Designing a nanobody against a Bacteroides polysaccharide deacetylase

The site on this Bacteroides polysaccharide deacetylase mixes exposed aromatic and aliphatic side chains with acidic residues and a short loop between helices. A binder has to cover the nonpolar surface while compensating any polar group that it cuts off from water. All structures and outcomes here come from computer prediction, and none has been measured in the laboratory.

Target sequence: MDYISSESEIGKLIEEADLIIGAGITAYEGVLRRKPVIVVGDYGLGGLVTPDTFRKHYNNRFRGKINGVRNESFSLENLEKEIYKSFNLTFQELQMMSNQTITLQNI

Starting nanobody: QVQLQESGGGLVEAGGSLRLSCLGSGLYSSLREVGWFRQAPGKEREFVASIILSSGTTNYADSVKGRFTISRDNAKNTVYLQMSSLKPEDTAVYYCAGKTFLLRVVWGQGTQVTVSS

This is the structural model for those sequences.
């Protein structure tokens, strides 16, 4: 597993990935590129980005804050549940969230 | 591994119809969802339609709803896109894509559809 040190390298790795687990700009770029994204960051497990959770994630810049507070509920069991949920995201749902990100970015 | 091959593209007059096929080979049972995407020159690839292979549940982009129909024949490892009432703005390379139960997306090579006015 290689560590990424530049934005251009991050973009290439995101394009090749099947699932993004991360936070901040990496999560944001994953959603733009229609990848499944599970937010895990300084605030803990933020969870899978879905049409229902997208706005919460976007509003906290994909940093893992749930309900405006630090999320202390991270566990491997909870991450596994989010991974299983990611298998059910459809092509249409991924496209919708990418379109929503573009729309909000232009406001 | 699963591979996808599109066919059925060609030149057609506006108002006409075409049927595209997406034939899968290899581990077809590993696919959860098959979709059609299209890309016109100088434009971003856009979603057209998709189908969940187990349930037959379909989704369509607004631009094609009512004109295009996606269907599947799991016994033949094939997904179809029936295109009707074609418009010049439907001109594009059409790609099929399969999403596996393990999130991997595999792409076909594409087939050209050209709608003349």
């Amino acid at each position: 597993m290689d560590y990424i040190s530049s934005e251009s390298e991050i973009g290439k790795l995101i394009e090749e990935a099947d699932l993004i687990i991360g936070a901040g700009i990496t999560a944001y770029e994953g959603v733009l590129r229609r990848k499944p994204v599970i937010v895990v960051g300084d605030y803990g497990l933020g969870g899978l980005v879905t049409p229902d959770t997208f706005r919460k994630h976007y509003n906290n810049r994909f940093r893992g804050k749930i309900n405006g507070v630090r999320n202390e509920s991270f566990s491997l069991e909870n991450l596994e549940k989010e991974i299983y949920k990611s298998f059910n995201l459809t092509f249409q749902e991924l496209q919708m969230m990418s379109n929503q990100t573009i729309t909000l970015q232009n406001i | 591994q699963v591979q996808l091959q599109e066919s059925g593209g060609g030149l057609v007059e506006a108002g006409g119809s075409l049927r595209l096929s997406c034939l899968g080979s290899g581990l077809y049972s590993s696919l959860r969802e098959v979709g059609w995407f299209r890309q016109a020159p100088g434009k971003e690839r856009e979603f057209v339609a998709s189908i969940i292979l187990s349930s037959g549940t379909t989704n369509y982009a607004d631009s094609v709803k009512g004109r295009f129909t996606i269907s599947r024949d799991n016994a033949k490892n094939t997904v179809y896109l029936q295109m009707s009432s074609l418009k010049p703005e439907d001109t594009a390379v059409y790609y099929c894509a399969g999403k596996t139960f393990l999130l991997r997306v595999v792409w076909g090579q594409g087939t050209q559809v050209t709608v003349s006015s």

Numbering runs sequentially along each chain and follows no antibody scheme. At the start, the target's Phe91 is surrounded by the binder's Glu33 in CDR1, Phe37 and Phe47 in the framework, and Ala97, Lys99 and Val105 in CDR3. The binder's Arg32 hydrogen-bonds to target Asn88, and its Arg104 forms a salt bridge with target Asp18. Mutations are all in the binder, and each design is compared with the parent sequence, the best one up to that point.

The first design, A97P/K99M/L103N in CDR3, comes out ahead in the prediction. Pro97 and Met99 both keep contact with the target's Phe91, although the lysine's hydrogen bond to the backbone of target Leu89 goes, and the binder's Arg32 now bonds there. Where Leu103 lay against target Leu19 and Phe87, Asn103 meets Pro36 and Phe87 and hydrogen-bonds to Ser86. The aromatic ring plausibly gains less polar surroundings and the loop a polar anchor, but the credit cannot be divided. This becomes the parent sequence.

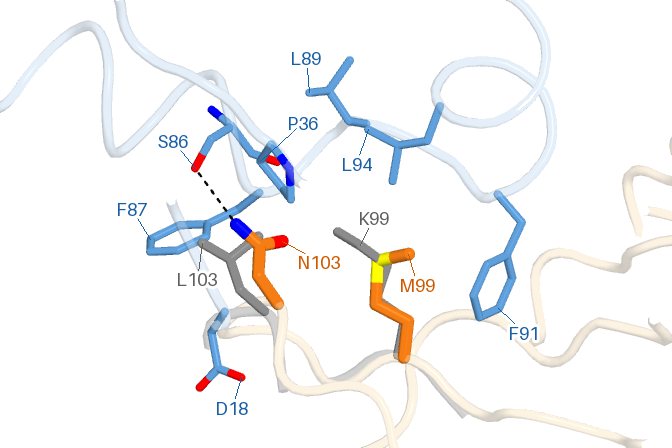
L103N and K99M near target Ser86, Phe87 and Phe91, with old side chains in gray, new ones in orange and target residues in blue. These views use one predicted model apiece and draw its polar contacts as dashes; the text goes by what most predictions agree on, which may be fewer bonds.

E33I/R104F gives a large predicted loss, with no reliable binding pose. In the parent, Glu33 lies against target Thr90 and Phe91 and hydrogen-bonds to the Phe91 backbone, while Arg104 pairs with target Asp18. Neither nonpolar replacement can make those polar interactions, and either could be responsible.

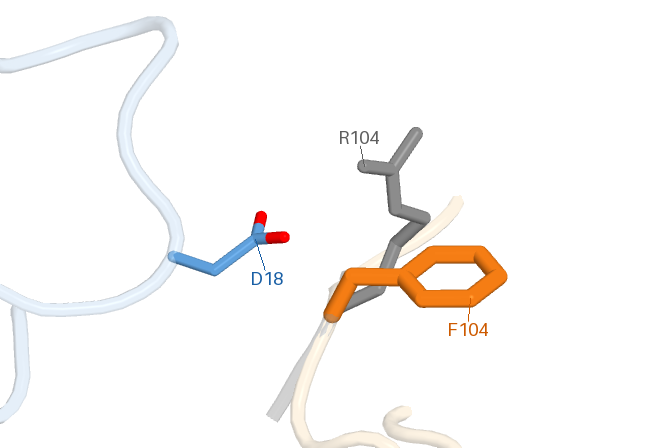
R104F beside target Asp18, superimposed on the parent's pose.

R32K/P97A/N103L is computed to be strongly unfavorable. Lys32 keeps the arginine's hydrogen bonds to the backbone of target Phe87 and Leu89 but no longer rests against Phe87, and Ala97 still touches Phe91. Leu103 covers target Pro36, Ser86 and Phe87 without bonding to the serine, so a polar anchor is missing, though all three mutations may contribute.

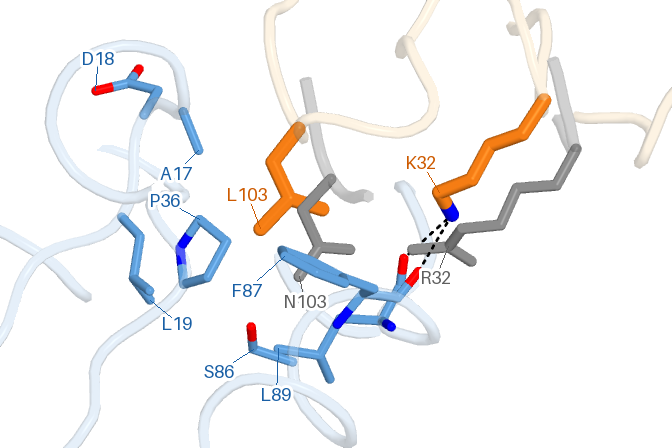
N103L and R32K with target Pro36, Ser86, Phe87 and Leu89.

With R32Q/G35L/N103S, the modelled interface deteriorates sharply and the binder cannot be placed with confidence. The shorter Gln32 and Ser103 may fail to reach their partners in the target's Ser86 to Leu89 stretch. Leucine also adds bulk in CDR1 where Gly35 only grazed target Phe91, so crowding is another possible cause.

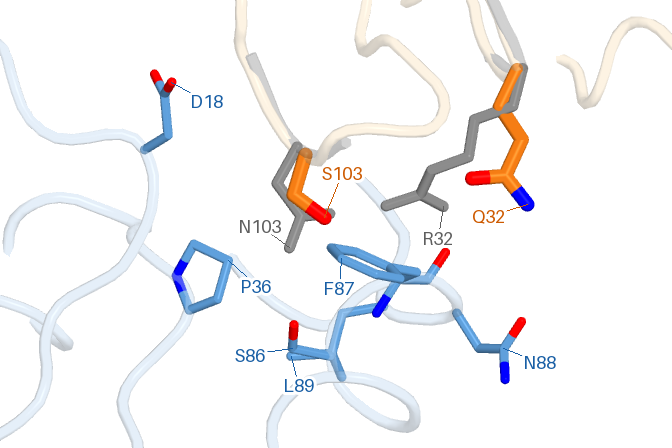
N103S and R32Q near target Ser86, Phe87 and Leu89, superimposed on the parent's pose.

N59I, in CDR2, brings a predicted gain. Asn59 touched only the target's Gln92, whereas isoleucine lies against Thr90 as well, and the backbone of binder Tyr60 recovers a hydrogen bond to Gln92 that the first design had lost. A branched hydrocarbon probably suits the threonine's methyl group and the glutamine's aliphatic stem. Ile59 joins the parent sequence.

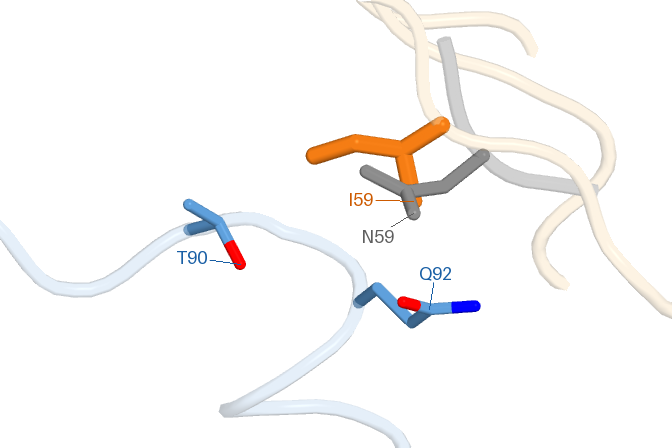
N59I beside target Thr90 and Gln92.

For R104I, the predicted effect is strongly negative. The salt bridge to target Asp18 disappears, the isoleucine scarcely reaches that residue, and the binder's Leu102 comes away from target Phe87. In this version of CDR3, nothing appears to compensate for the lost charge pair.

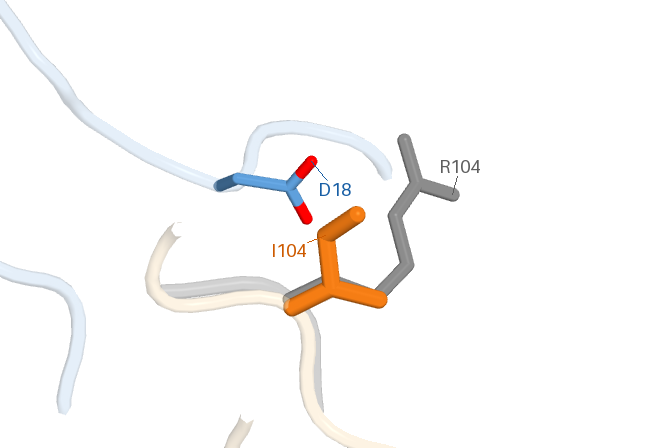
R104I beside target Asp18.

R32K/N103L/V105T falls far behind in the prediction. Lys32 bonds to the backbone of target Leu89 but no longer to Phe87, Leu103 gives up the hydrogen bond to target Ser86, and binder Leu102 again leaves Phe87. Thr105 still contacts target Phe91, but brings a hydroxyl where valine offered only hydrocarbon. Several small mismatches may be adding up.

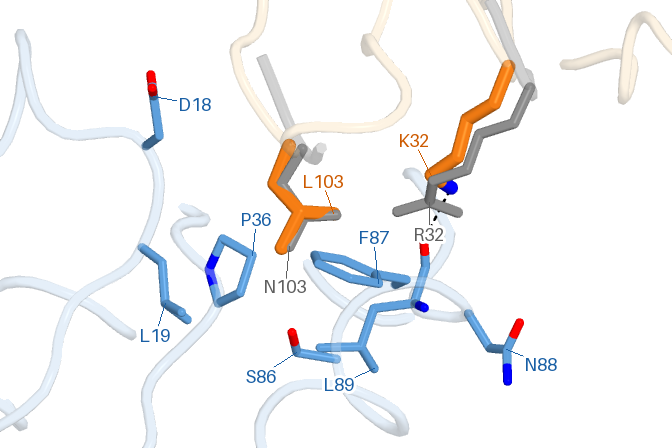
N103L and R32K with target Pro36, Ser86, Phe87 and Leu89.

I52V/G98K produces a large predicted loss and leaves the pose uncertain. Ile52 in CDR2 had only marginal contact with target Thr90, as did Gly98 in CDR3 with Phe91, so lost contacts explain little. A long, charged side chain in place of glycine could disturb the base of CDR3, although the valine cannot be excluded.

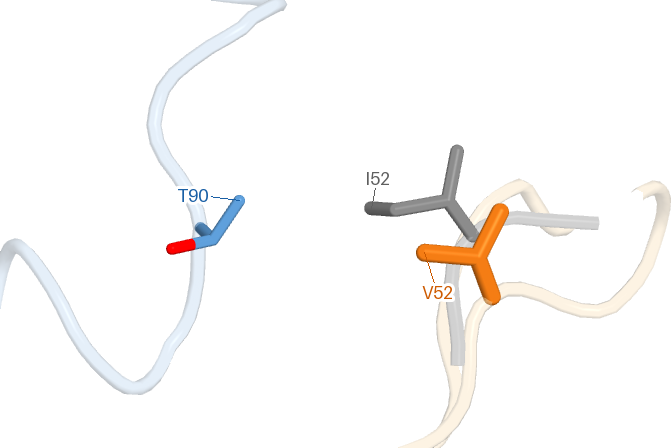
I52V beside target Thr90.

L102P comes out behind in the prediction. Proline touches the target's Phe87 just as leucine did, so the contacts do not explain the loss. Its ring restricts the backbone and removes an amide hydrogen, which may not suit this part of CDR3.

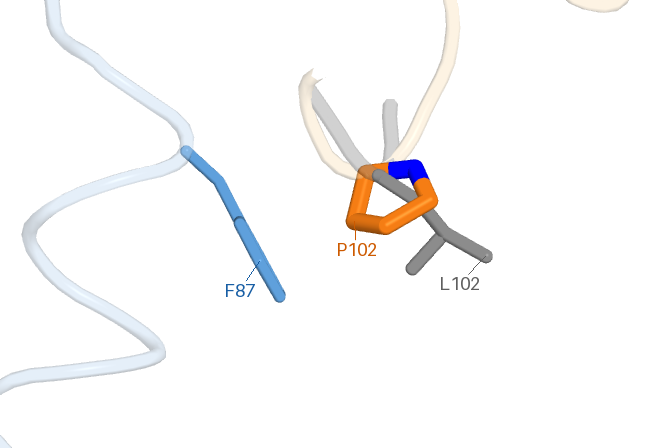
L102P beside target Phe87.

L102R leaves the predicted interface about as good as before. Arginine trades the leucine's packing on target Phe87 for glancing contact with Phe87 and Asp18. A positive charge near the aspartate may offset the lost packing, though no salt bridge forms. The parent sequence keeps Leu102.

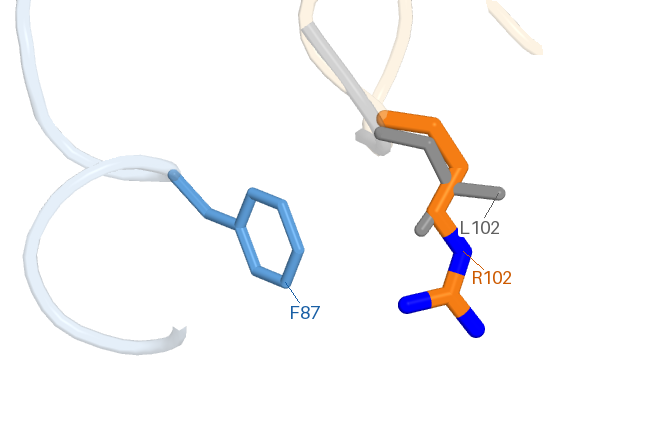
L102R beside target Phe87.

The predicted effect of F101R/N103G is strongly negative. Position 101 hardly touches target Phe87 with either side chain. Glycine at 103, however, loses the hydrogen bond to target Ser86 and the packing on Pro36 and Phe87, and binder Arg32 also stops resting on Phe87. The missing asparagine is the more visible explanation, but it is not isolated.

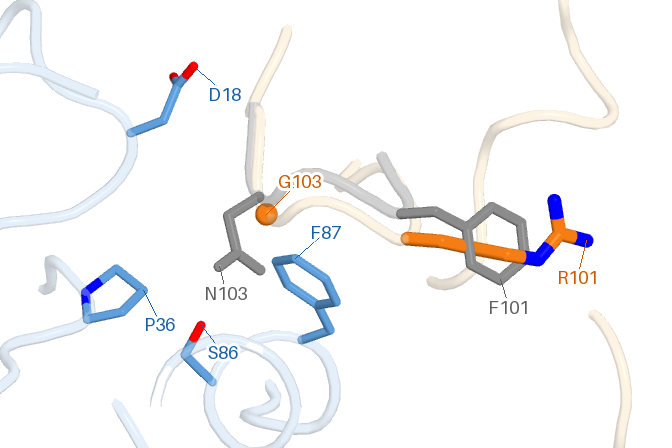
N103G and F101R near target Asp18, Pro36, Ser86 and Phe87.

With F101Q/R104I, the modelled interface improves. Neither new side chain makes much contact, and the salt bridge is gone. Instead, the binder's Leu102 now lies against target Ala17 and forms a backbone-to-backbone hydrogen bond with Asp18, while binder Tyr60 loses its bond to Gln92. Since R104I alone was a large predicted loss, Gln101 makes the difference in this background, perhaps by letting CDR3 settle against the target's backbone. Both mutations enter the parent sequence.

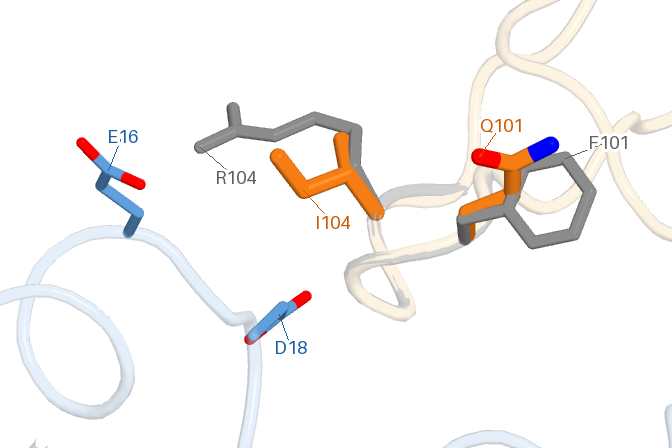
R104I and F101Q near target Glu16 and Asp18, with the earlier binder superimposed on the new pose.

R32K/Q101R/I104R is computed to be unfavorable. The restored Arg104 touches target Asp18 without re-forming the salt bridge, and binder Leu102 loses its contact with Ala17 and its backbone bond to Asp18. Lys32 keeps its backbone hydrogen bonds but not the packing on target Phe87. New contacts, including binder Phe47 with target Gln95, apparently do not make up for these losses.

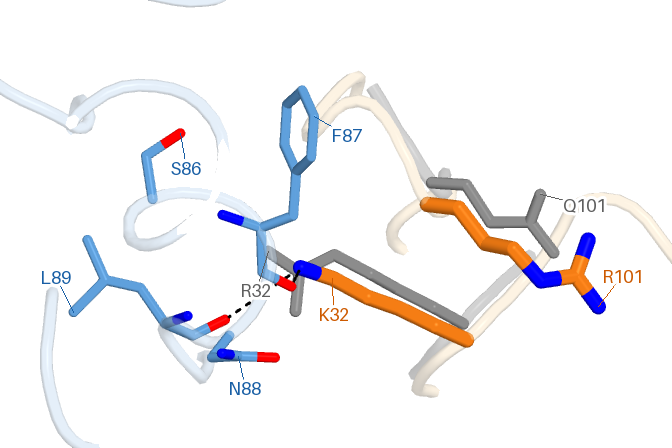
R32K and Q101R near target Ser86, Phe87, Asn88 and Leu89.

R32P/N103L comes out far behind in the prediction, without a dependable pose. Proline cannot donate the arginine's hydrogen bonds to the backbone of target Phe87 and Leu89, and leucine cannot bond to Ser86. Two polar attachments to the same stretch of the target are thus removed together.

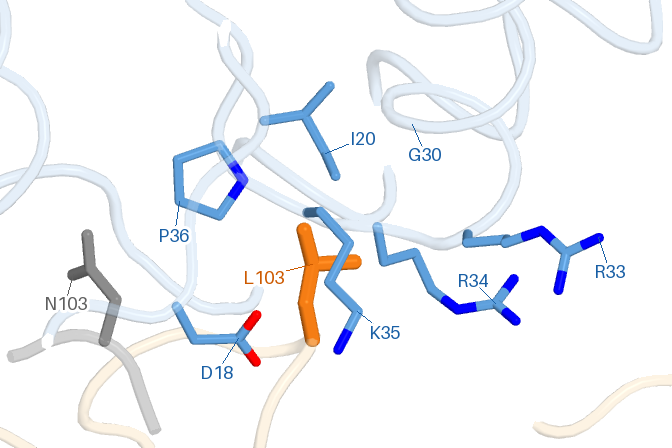
N103L near target Asp18, Arg34 and Pro36, superimposed on the parent's pose.

G98N causes a large predicted loss, and no convincing complex emerges. Gly98 only brushes target Phe91, so its value probably lies in its small size or in the backbone angles it permits. The same reasoning would fit the earlier design containing Lys98.

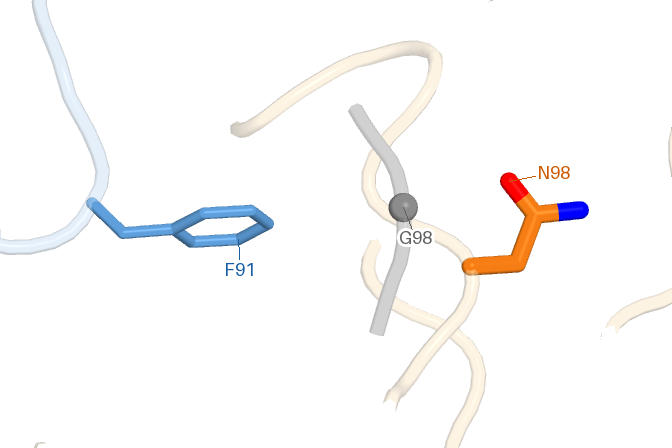
G98N near target Phe91, superimposed on the parent's pose.

With P97A, the modelled interface deteriorates greatly. Alanine still touches the target's Phe91, but farther along CDR3, Leu102 loses target Ala17 and its backbone bond to Asp18, and Asn103 also comes away from Asp18. This single reversion suggests that proline helps by holding the loop in shape.

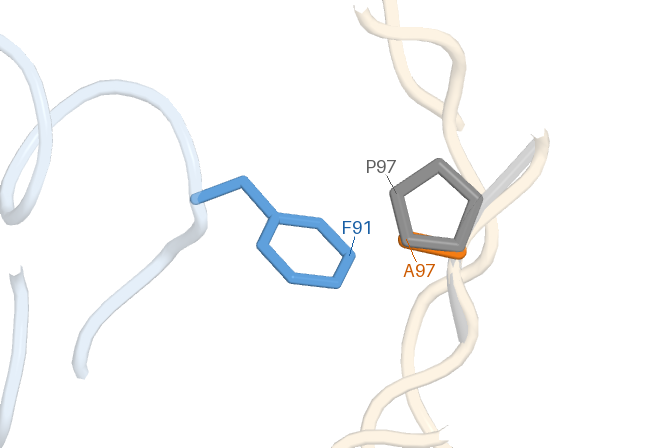
P97A beside target Phe91.

Q101F/L102F is computed to be strongly unfavorable. Phe102 keeps contact with target Phe87 but loses the leucine's packing on Glu16 and Ala17 and its backbone bond to Asp18. The larger ring may fit poorly, but the design also restores the Phe101/Ile104 pairing that fared badly before, which could be enough on its own.

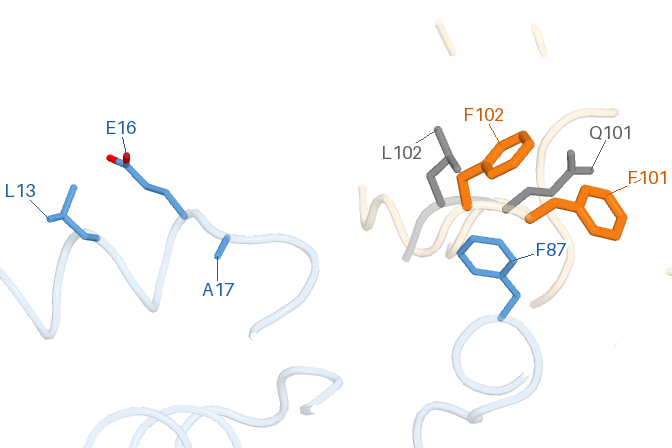
L102F and Q101F near target Leu13, Glu16, Ala17 and Phe87.

For M99Y/Q101M, the predicted effect is strongly negative and the pose is unreliable. Flexible Met99 fitted against target Phe91, where a rigid tyrosine ring may lack room. Gln101 made little direct contact, but replacing it may also unsettle CDR3.

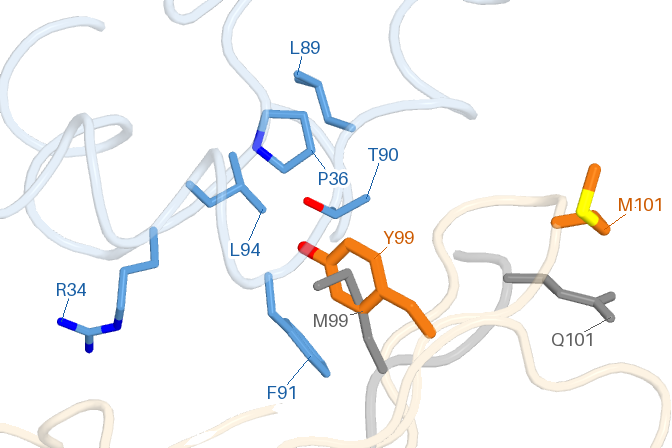
M99Y and Q101M near target Pro36, Leu89, Phe91 and Leu94.

G35E yields a large predicted loss, again with no trustworthy placement of the binder. Gly35 lies at the edge of the pocket for target Phe91, and glutamate would bring both bulk and charge there. Since the design containing Leu35 also fared badly, lack of space is the simplest inference.

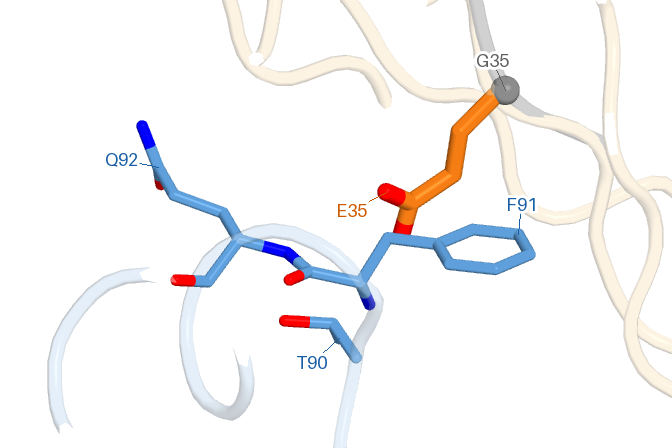
G35E near target Thr90, Phe91 and Gln92, superimposed on the parent's pose.

The best design overall carries N59I/A97P/K99M/F101Q/L103N/R104I. It comes out far ahead of the starting nanobody in the prediction, and its interface is modelled with confidence.

Final nanobody: QVQLQESGGGLVEAGGSLRLSCLGSGLYSSLREVGWFRQAPGKEREFVASIILSSGTTIYADSVKGRFTISRDNAKNTVYLQMSSLKPEDTAVYYCPGMTQLNIVVWGQGTQVTVSS

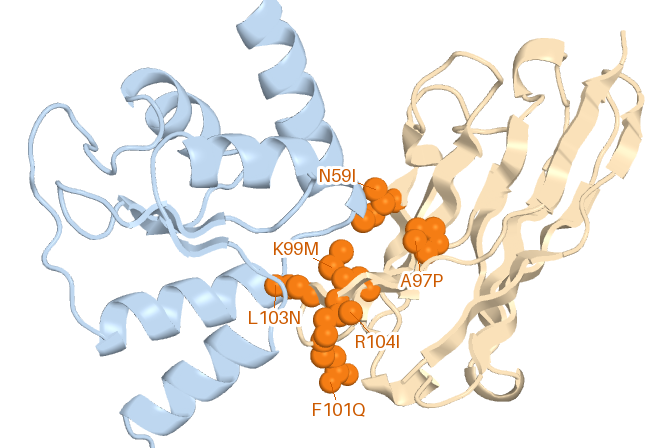
The final complex, with the target in pale blue, the binder in pale orange and side chains that differ from the start as orange spheres.

The predictions favor a binder that encloses the target's Phe91 in a mostly nonpolar pocket, here formed by Phe37, Phe47, Pro97, Met99 and Val105, with Glu33 bonding to the target backbone at the rim. Glycines at binder positions 35 and 98 appear to leave necessary room, and proline at 97 is strongly preferred over alanine. A branched nonpolar residue at 59 suits target Thr90 and Gln92.

Beside the pocket, the predictions favor polar side chains that reach specific partners: Arg32 for the backbone of target Phe87 and Leu89, and Asn103 for Ser86, although neither is ever changed alone. Target Asp18 can be met by a salt bridge from Arg104, but the better modelled arrangement uses the backbone of Leu102, supported by Gln101 together with Ile104. They argue against adding side chains at the two glycines, placing proline at 102, stripping the hydrogen-bonding groups from 32 and 103, and pairing Ile104 with Phe101.